Biochemist: The target is a Rap1a immunity protein domain-containing protein from Bradyrhizobium.

Target sequence: MARRLIAAVGMLVCLTSASSEAGFYTGNTILPYCNGNISHVYGYVAGVVDKAMADADFTGATYIRLFKEMKDHESFVTGIGKLQDQILKYCLPENVVLSQVGDVFCKYLRDKPEVRQNSADVLLHESLVAAFPCKK

Starting minibinder: MKKVLTPNELEEEARRLAKQKEALGDNPSPEDKAEFEEALDEFIETFPASLRQHLAGNGLSPQ

Modelled complex:
Amino acid sequence: MARRLIAAVGMLVCLTSASSEAGFYTGNTILPYCNGNISHVYGYVAGVVDKAMADADFTGATYIRLFKEMKDHESFVTGIGKLQDQILKYCLPENVVLSQVGDVFCKYLRDKPEVRQNSADVLLHESLVAAFPCKK
Amino acid sequence: MKKVLTPNELEEEARRLAKQKEALGDNPSPEDKAEFEEALDEFIETFPASLRQHLAGNGLSPQ
Repeated sequence: MARRLIAAVGMLVCLTSASSEAGFYTGNTILPYCNGNISHVYGYVAGVVDKAMADADFTGATYIRLFKEMKDHESFVTGIGKLQDQILKYCLPENVVLSQVGDVFCKYLRDKPEVRQNSADVLLHESLVAAFPCKK
Repeated sequence: MKKVLTPNELEEEARRLAKQKEALGDNPSPEDKAEFEEALDEFIETFPASLRQHLAGNGLSPQ
């Protein structure tokens, strides 16, 4: 009895949660900061990039440690390529600084009003893929 | 100095390590085993560090 009630409530909560967009910001809610408080945009960008670096550290190190136990060496090479493709949607040159990344993002938002309803993290990644594609 | 590899260089290093491990066979000499484990330990540090560099560049400090 109690288990079925808990499961039913959980399904209901998941359905209601699916109606909202991911993340705190959209292009529409971050864009005013581009015009009047650019430091907020730089902080947002830094936070998103920090998370991406943490994810790269965890997944990269974990996968390579598993290689000691792997017998299929071709799978290791293939897996490295897939991890890179998943993690590296863009590649910053060494000389690019945080404010430049923020400026690229703000330019993208100004140039593409038709997508501003999308989440800010998605728009940030789109802007960086366009500006700083990885060499394959 | 940091060793930062491009995506292509990282894949090439992965292929080199795979070939090196395959060449060890079932009963490697202690020297060959140690050499491989040292190279792998270096890659465990180099791969994530290179990904971080590509994601963040050199200058994401607040300065």

How does the binder sit?

Structural biologist: Every structure and outcome here is a computed prediction, with no assay behind it. The binder's first helix lies along target His73 to Gln84. Its second runs from target Phe67 past Ile64 to the region around Met53 and Leu88.

Biochemist: What happens with A14L, F47A and L55F?

Structural biologist: That mutant ranks far worse, with no reliable placement on the target. Binder Ala14 faces target Phe76 and Ile80, Phe47 covers target Ile64 and Ile80, and Leu55 nestles against target Met53 and Leu88. Crowding two sites while hollowing out another could spoil the fit.

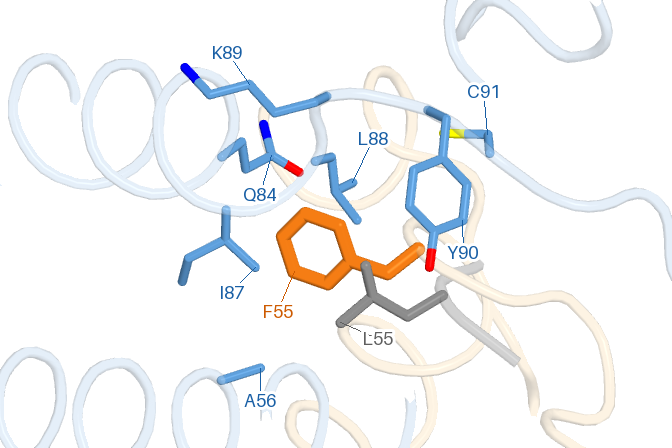
L55F overlaid on the parent's pose near target Ile87, Leu88 and Tyr90, with the old side chain gray, the new one orange and target residues blue. Dashes in these pictures mark polar contacts in a single prediction; the text follows the consensus of the predictions, so the two can differ.

Biochemist: And L55T alone?

Structural biologist: It is predicted to weaken binding sharply, and the docking becomes uncertain. Leu55 contacts target Ala52, Met53, Leu88 and Tyr90. Threonine, shorter and more polar, probably cannot fill that greasy pocket.

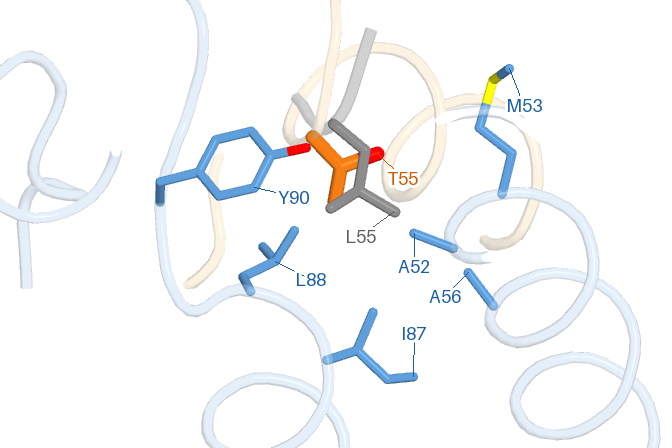
L55T overlaid on the parent's pose near target Met53, Leu88 and Tyr90.

Biochemist: What about A18V, K21A and F43I?

Structural biologist: They come out far behind in the prediction, without a dependable pose. In the parent, Ala18 meets target His73, Phe43 meets target Ile64 and Phe76, and Lys21 hydrogen-bonds to the target backbone at Phe67, Lys68 and Met70. Alanine cannot make those bonds, though the blame may be shared.

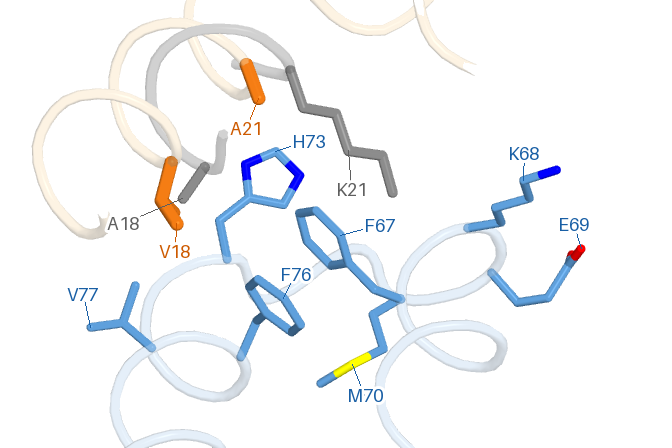
K21A and A18V overlaid on the parent's pose near target Phe67, Met70 and His73.

Biochemist: E11Q, A18H and N58R?

Structural biologist: These are expected to hurt badly, and no clear binding mode emerges. Binder Glu11 and Asn58 only graze the target. Histidine may be too bulky where Ala18 meets target His73, but nothing isolates that.

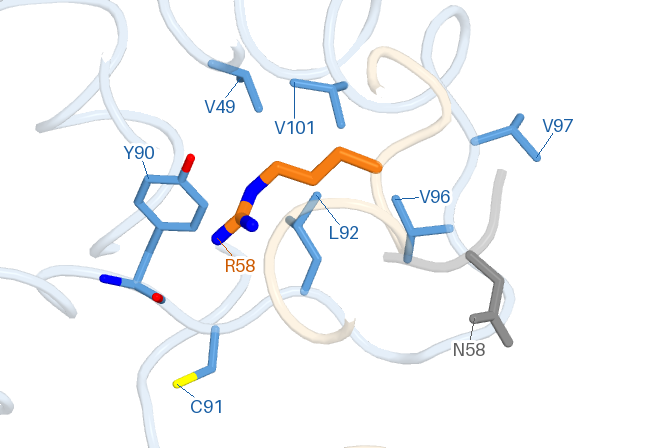
N58R overlaid on the parent's pose near target Val49, Leu92 and Val97.

Biochemist: How do I44E, L51M and Q53R fare?

Structural biologist: This mutant ranks better and becomes the parent. Glu44 keeps isoleucine's contact with target Ile64 and adds a salt bridge to target Arg65. Arg53, replacing a glutamine that hardly engaged, pairs with target Glu94 and hydrogen-bonds to the target's Leu92 backbone. Met51 retains leucine's contacts and also reaches target Gln84. Matching charges plausibly helps, though the credit is joint.

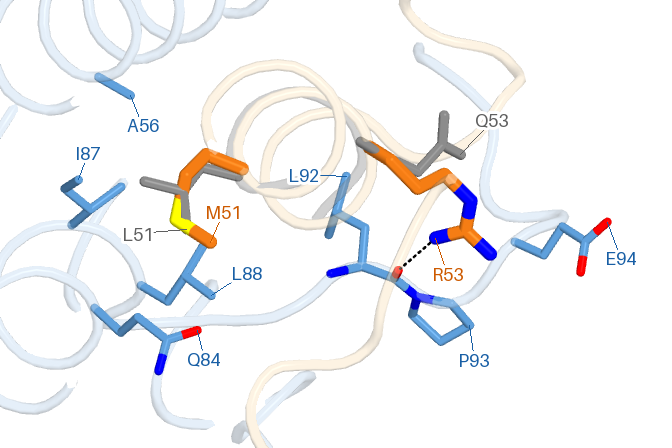
L51M and Q53R near target Gln84, Leu88, Leu92 and Glu94.

Biochemist: What does K33W do?

Structural biologist: It is predicted to diminish binding greatly. Lys33 has no stable target contact, and tryptophan only brushes target Lys68. Binder Lys21 shifts its hydrogen bonding, while Phe47 and Met51 lose target Gln84. These changes hardly explain so large a drop.

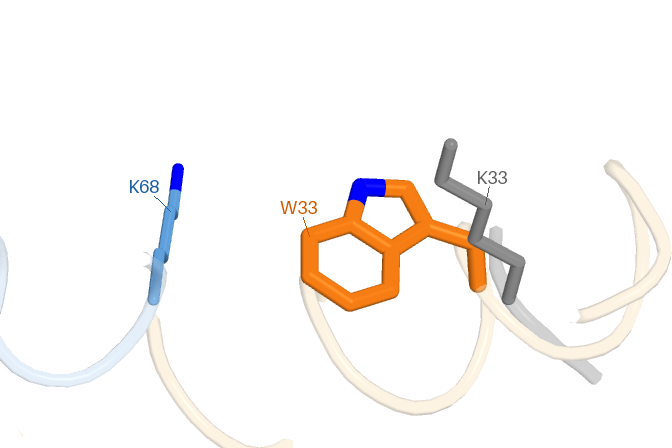
K33W beside target Lys68.

Biochemist: L17V, E44F and R53F?

Structural biologist: The mutant ranks much worse. Val17, like leucine, just skims target Phe67. The phenylalanines still touch target Ile64 and Glu94, but the salt bridges to target Arg65 and Glu94 disappear, as does the bond to target Leu92. That suggests these sites prefer charge to hydrophobic bulk.

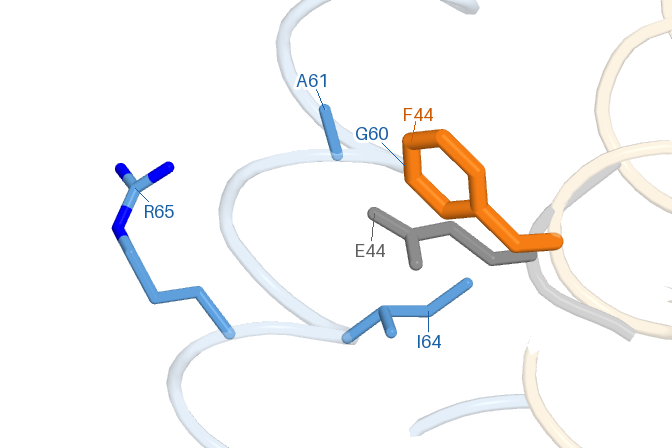
E44F near target Ala61, Ile64 and Arg65.

Biochemist: And K21Y?

Structural biologist: It comes out behind in the prediction. Lys21 bonds to the target's Phe67 and Met70 backbone and leans on target His73, whereas tyrosine holds no lasting contact. A flexible chain ending in an amine seems better suited to reaching those carbonyls.

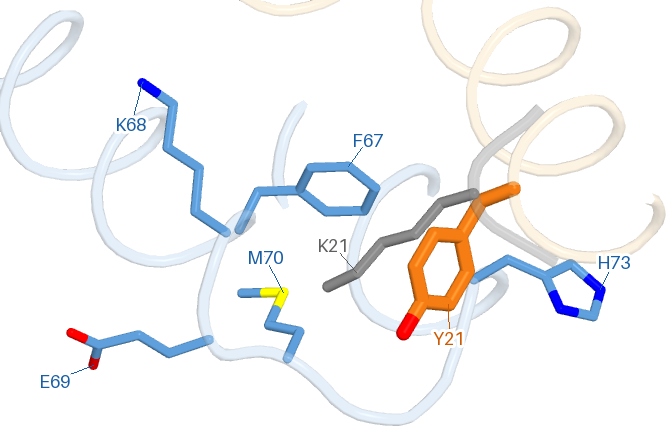
K21Y near target Phe67, Met70 and His73.

Biochemist: E22I, E44R and F47L?

Structural biologist: Binding is predicted to weaken greatly, and the pose is unreliable. Glu22 touches target His73 in the parent. Arg44 would put a positive charge beside target Arg65, and leucine would probably cover less of the patch that Phe47 spans, including target Ile64, Ile80 and Ile87.

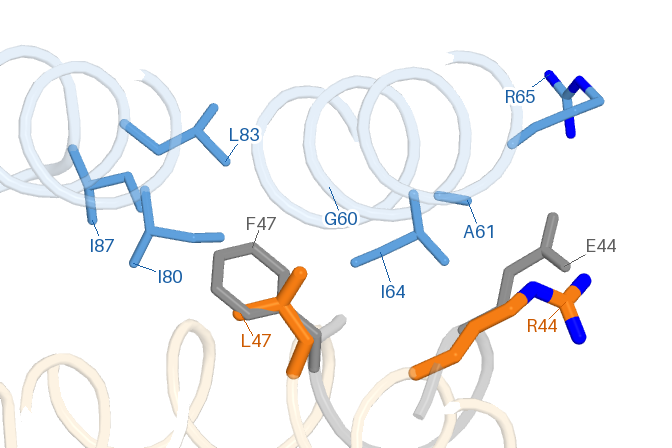
F47L and E44R near target Ile64, Arg65, Ile80 and Ile87.

Biochemist: What of L10P, L40V and F43K?

Structural biologist: They are expected to hurt severely, leaving the placement unresolved. Proline could disrupt the helix where Leu10 meets target Gln84. Valine shortens Leu40's reach toward target Ile64 and Phe67, and lysine brings charge to Phe43's nonpolar site against target Phe76 and Ile80.

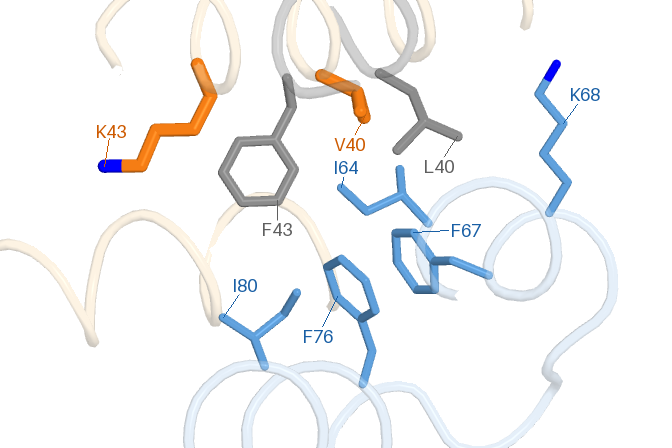
L40V and F43K overlaid on the parent's pose near target Ile64, Phe67 and Phe76.

Biochemist: L10T, A14M and R52V?

Structural biologist: This one falls far behind in the prediction, with no trustworthy pose. Threonine offers target Gln84 less surface, methionine may crowd target Phe76 and Ile80, and valine cannot replace Arg52's salt bridge to target Asp57.

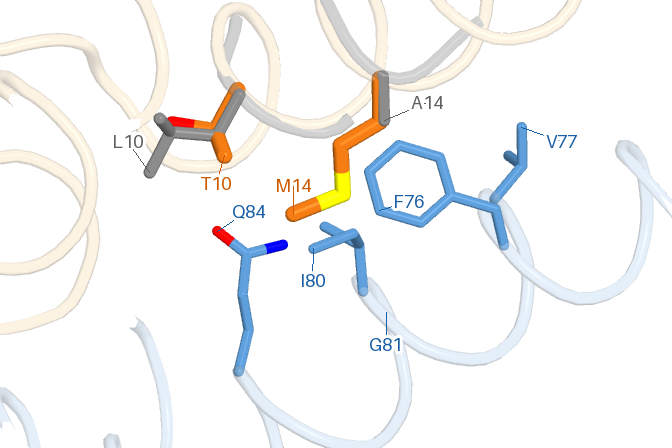
A14M and L10T overlaid on the parent's pose near target Phe76, Ile80 and Gln84.

Biochemist: Suppose K21Y comes with R15W and L40F?

Structural biologist: That ranks far worse, and the binder finds no convincing position. Tyrosine already costs Lys21's bonds on its own. Rings replacing Arg15, against target Val77, and Leu40, against target Ile64 and Phe67, may add crowding.

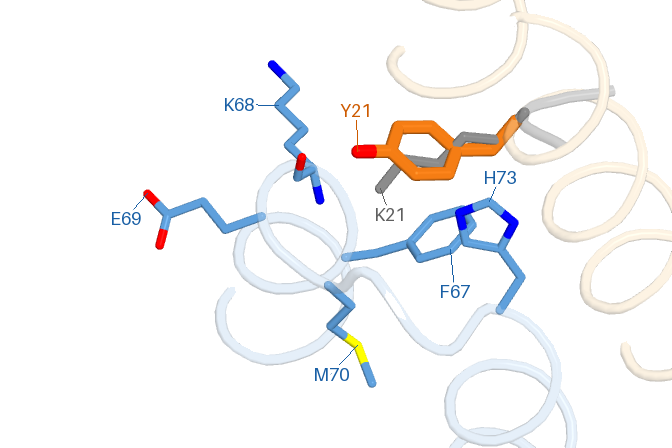
K21Y overlaid on the parent's pose near target Phe67, Lys68 and His73.

Biochemist: P7I, E11T and R52Y?

Structural biologist: They are predicted to diminish binding steeply, with the docking in doubt. Pro7's backbone bonds to target Gln84, which Glu11 only grazes. Tyrosine at 52 gives up the charge pairing with target Asp57, a possible contributor.

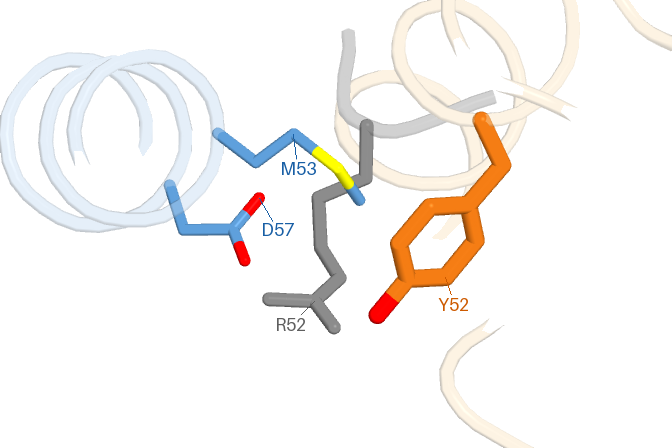
R52Y near target Met53 and Asp57.

Biochemist: L17F, F36M and L40R?

Structural biologist: The mutant ranks much worse and has no well-defined pose. All three original side chains border target Phe67, Leu17 only loosely. Reshaping that nonpolar cluster and adding an arginine near target Lys68 could both be costly.

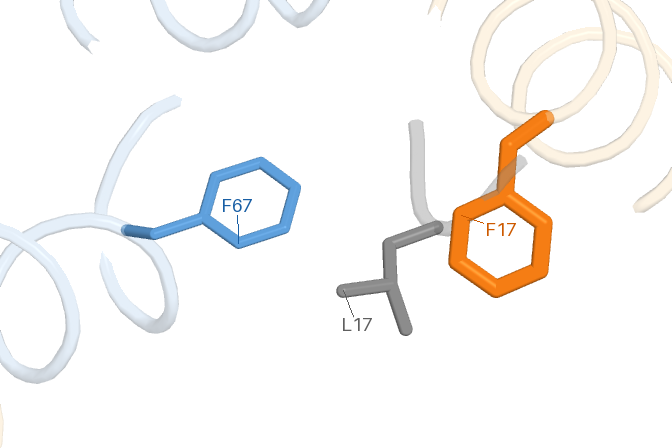
L17F overlaid on the parent's pose beside target Phe67.

Biochemist: How about V4I, P48I and S61R?

Structural biologist: These are expected to help, and they carry forward into a new parent. Pro48 touches target Asp57, while Ile48 also reaches target Ala61, as Glu44 now does. Positions 4 and 61 make no consistent contact before or after in this comparison. Replacing a helical proline may help, but its share is unknown.

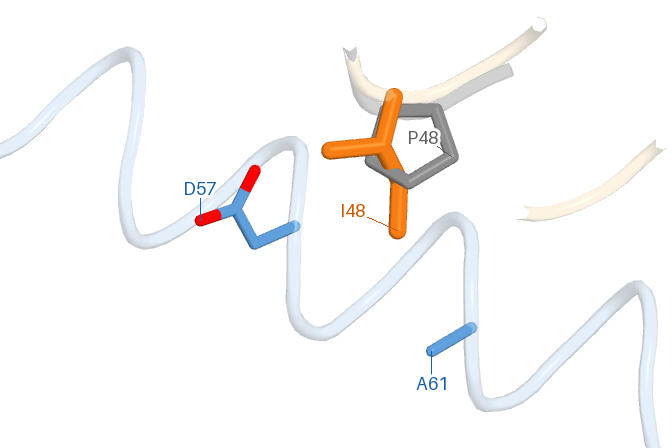
P48I near target Asp57 and Ala61.

Biochemist: L10T, F43L and L55M?

Structural biologist: They land far behind in the prediction. Thr10 still meets target Gln84, but Leu43 keeps only target Phe76, losing Ile64 and Ile80. Met55 preserves the backbone bond to target Tyr90 but no longer nestles against that residue or target Leu88. Shape seems to matter as well as hydrophobicity.

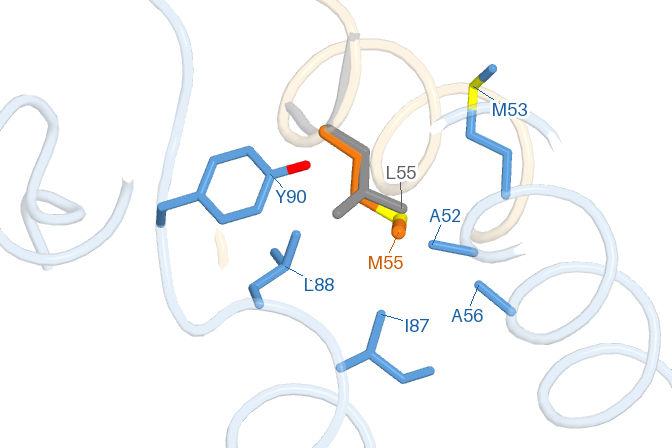
L55M near target Met53, Leu88 and Tyr90.

Biochemist: And K33W on the current parent?

Structural biologist: Here it is predicted to strengthen binding, and it is kept. Where Lys33 makes no stable contact, tryptophan rests against target Lys68. Binder Glu37 gains a salt bridge to that lysine, and Lys21 bonds to target His73, although Arg53 loses its bond to target Leu92. This parent differs from the earlier one only by V4I, P48I and S61R, so the effect appears to depend on background, for reasons the contacts leave unclear.

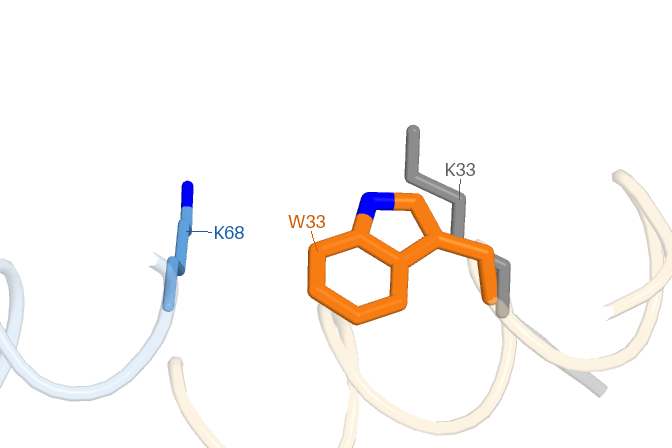
K33W beside target Lys68.

Biochemist: N8L, E44P and R61Y?

Structural biologist: That combination ranks far worse. Leu8 loses asparagine's contact with target Lys136. Pro44 drops the salt bridge to target Arg65 and may distort the helix, and Trp33 leaves target Lys68. Tyr61 trades the backbone bond that Arg61 makes with target Leu98 in this parent for contacts with target Val49 and Asp50, apparently too little compensation.

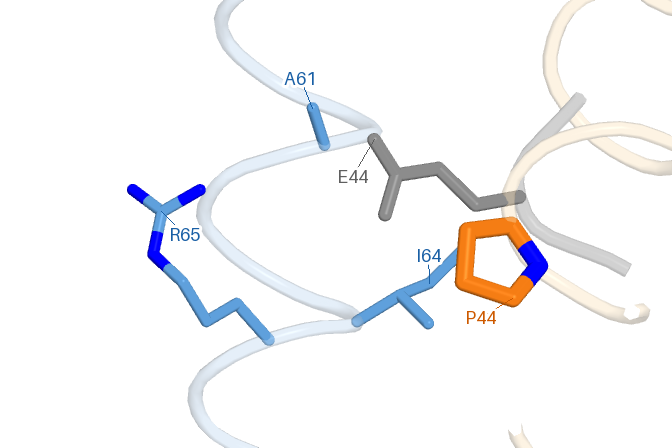
E44P near target Ala61, Ile64 and Arg65.

Biochemist: Which design is best overall?

Structural biologist: The one carrying V4I, K33W, I44E, P48I, L51M, Q53R and S61R. It ranks far better than the start, with a confidently predicted interface.

Final sequence: MKKILTPNELEEEARRLAKQKEALGDNPSPEDWAEFEEALDEFEETFIASMRRHLAGNGLRPQ

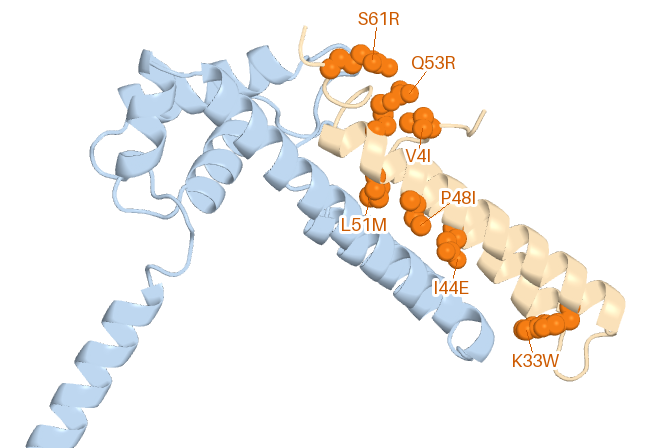
The final complex, with the target pale blue, the binder pale orange and side chains that differ from the start as orange spheres.

Biochemist: So what does this target want?

Structural biologist: The predictions favor a closely fitted hydrophobic core: binder Leu40, Phe43 and Phe47 over target Ile64 and its neighbors, Met51 by target Ile87, and Leu55 between target Met53 and Leu88. Around it they favor Glu44 opposite target Arg65, Arg52 opposite target Asp57, Arg53 opposite target Glu94, and Lys21 reaching the target backbone near Met70. Isoleucine fits at 48, and Trp33 suits target Lys68 only in the later background.

They disfavor threonine at 55 and tyrosine at 21. More tentatively, since these mutations come in groups, they argue against enlarging Ala14 or Ala18, shrinking the core phenylalanines, burying charge, breaking the salt bridges or adding prolines within the helices.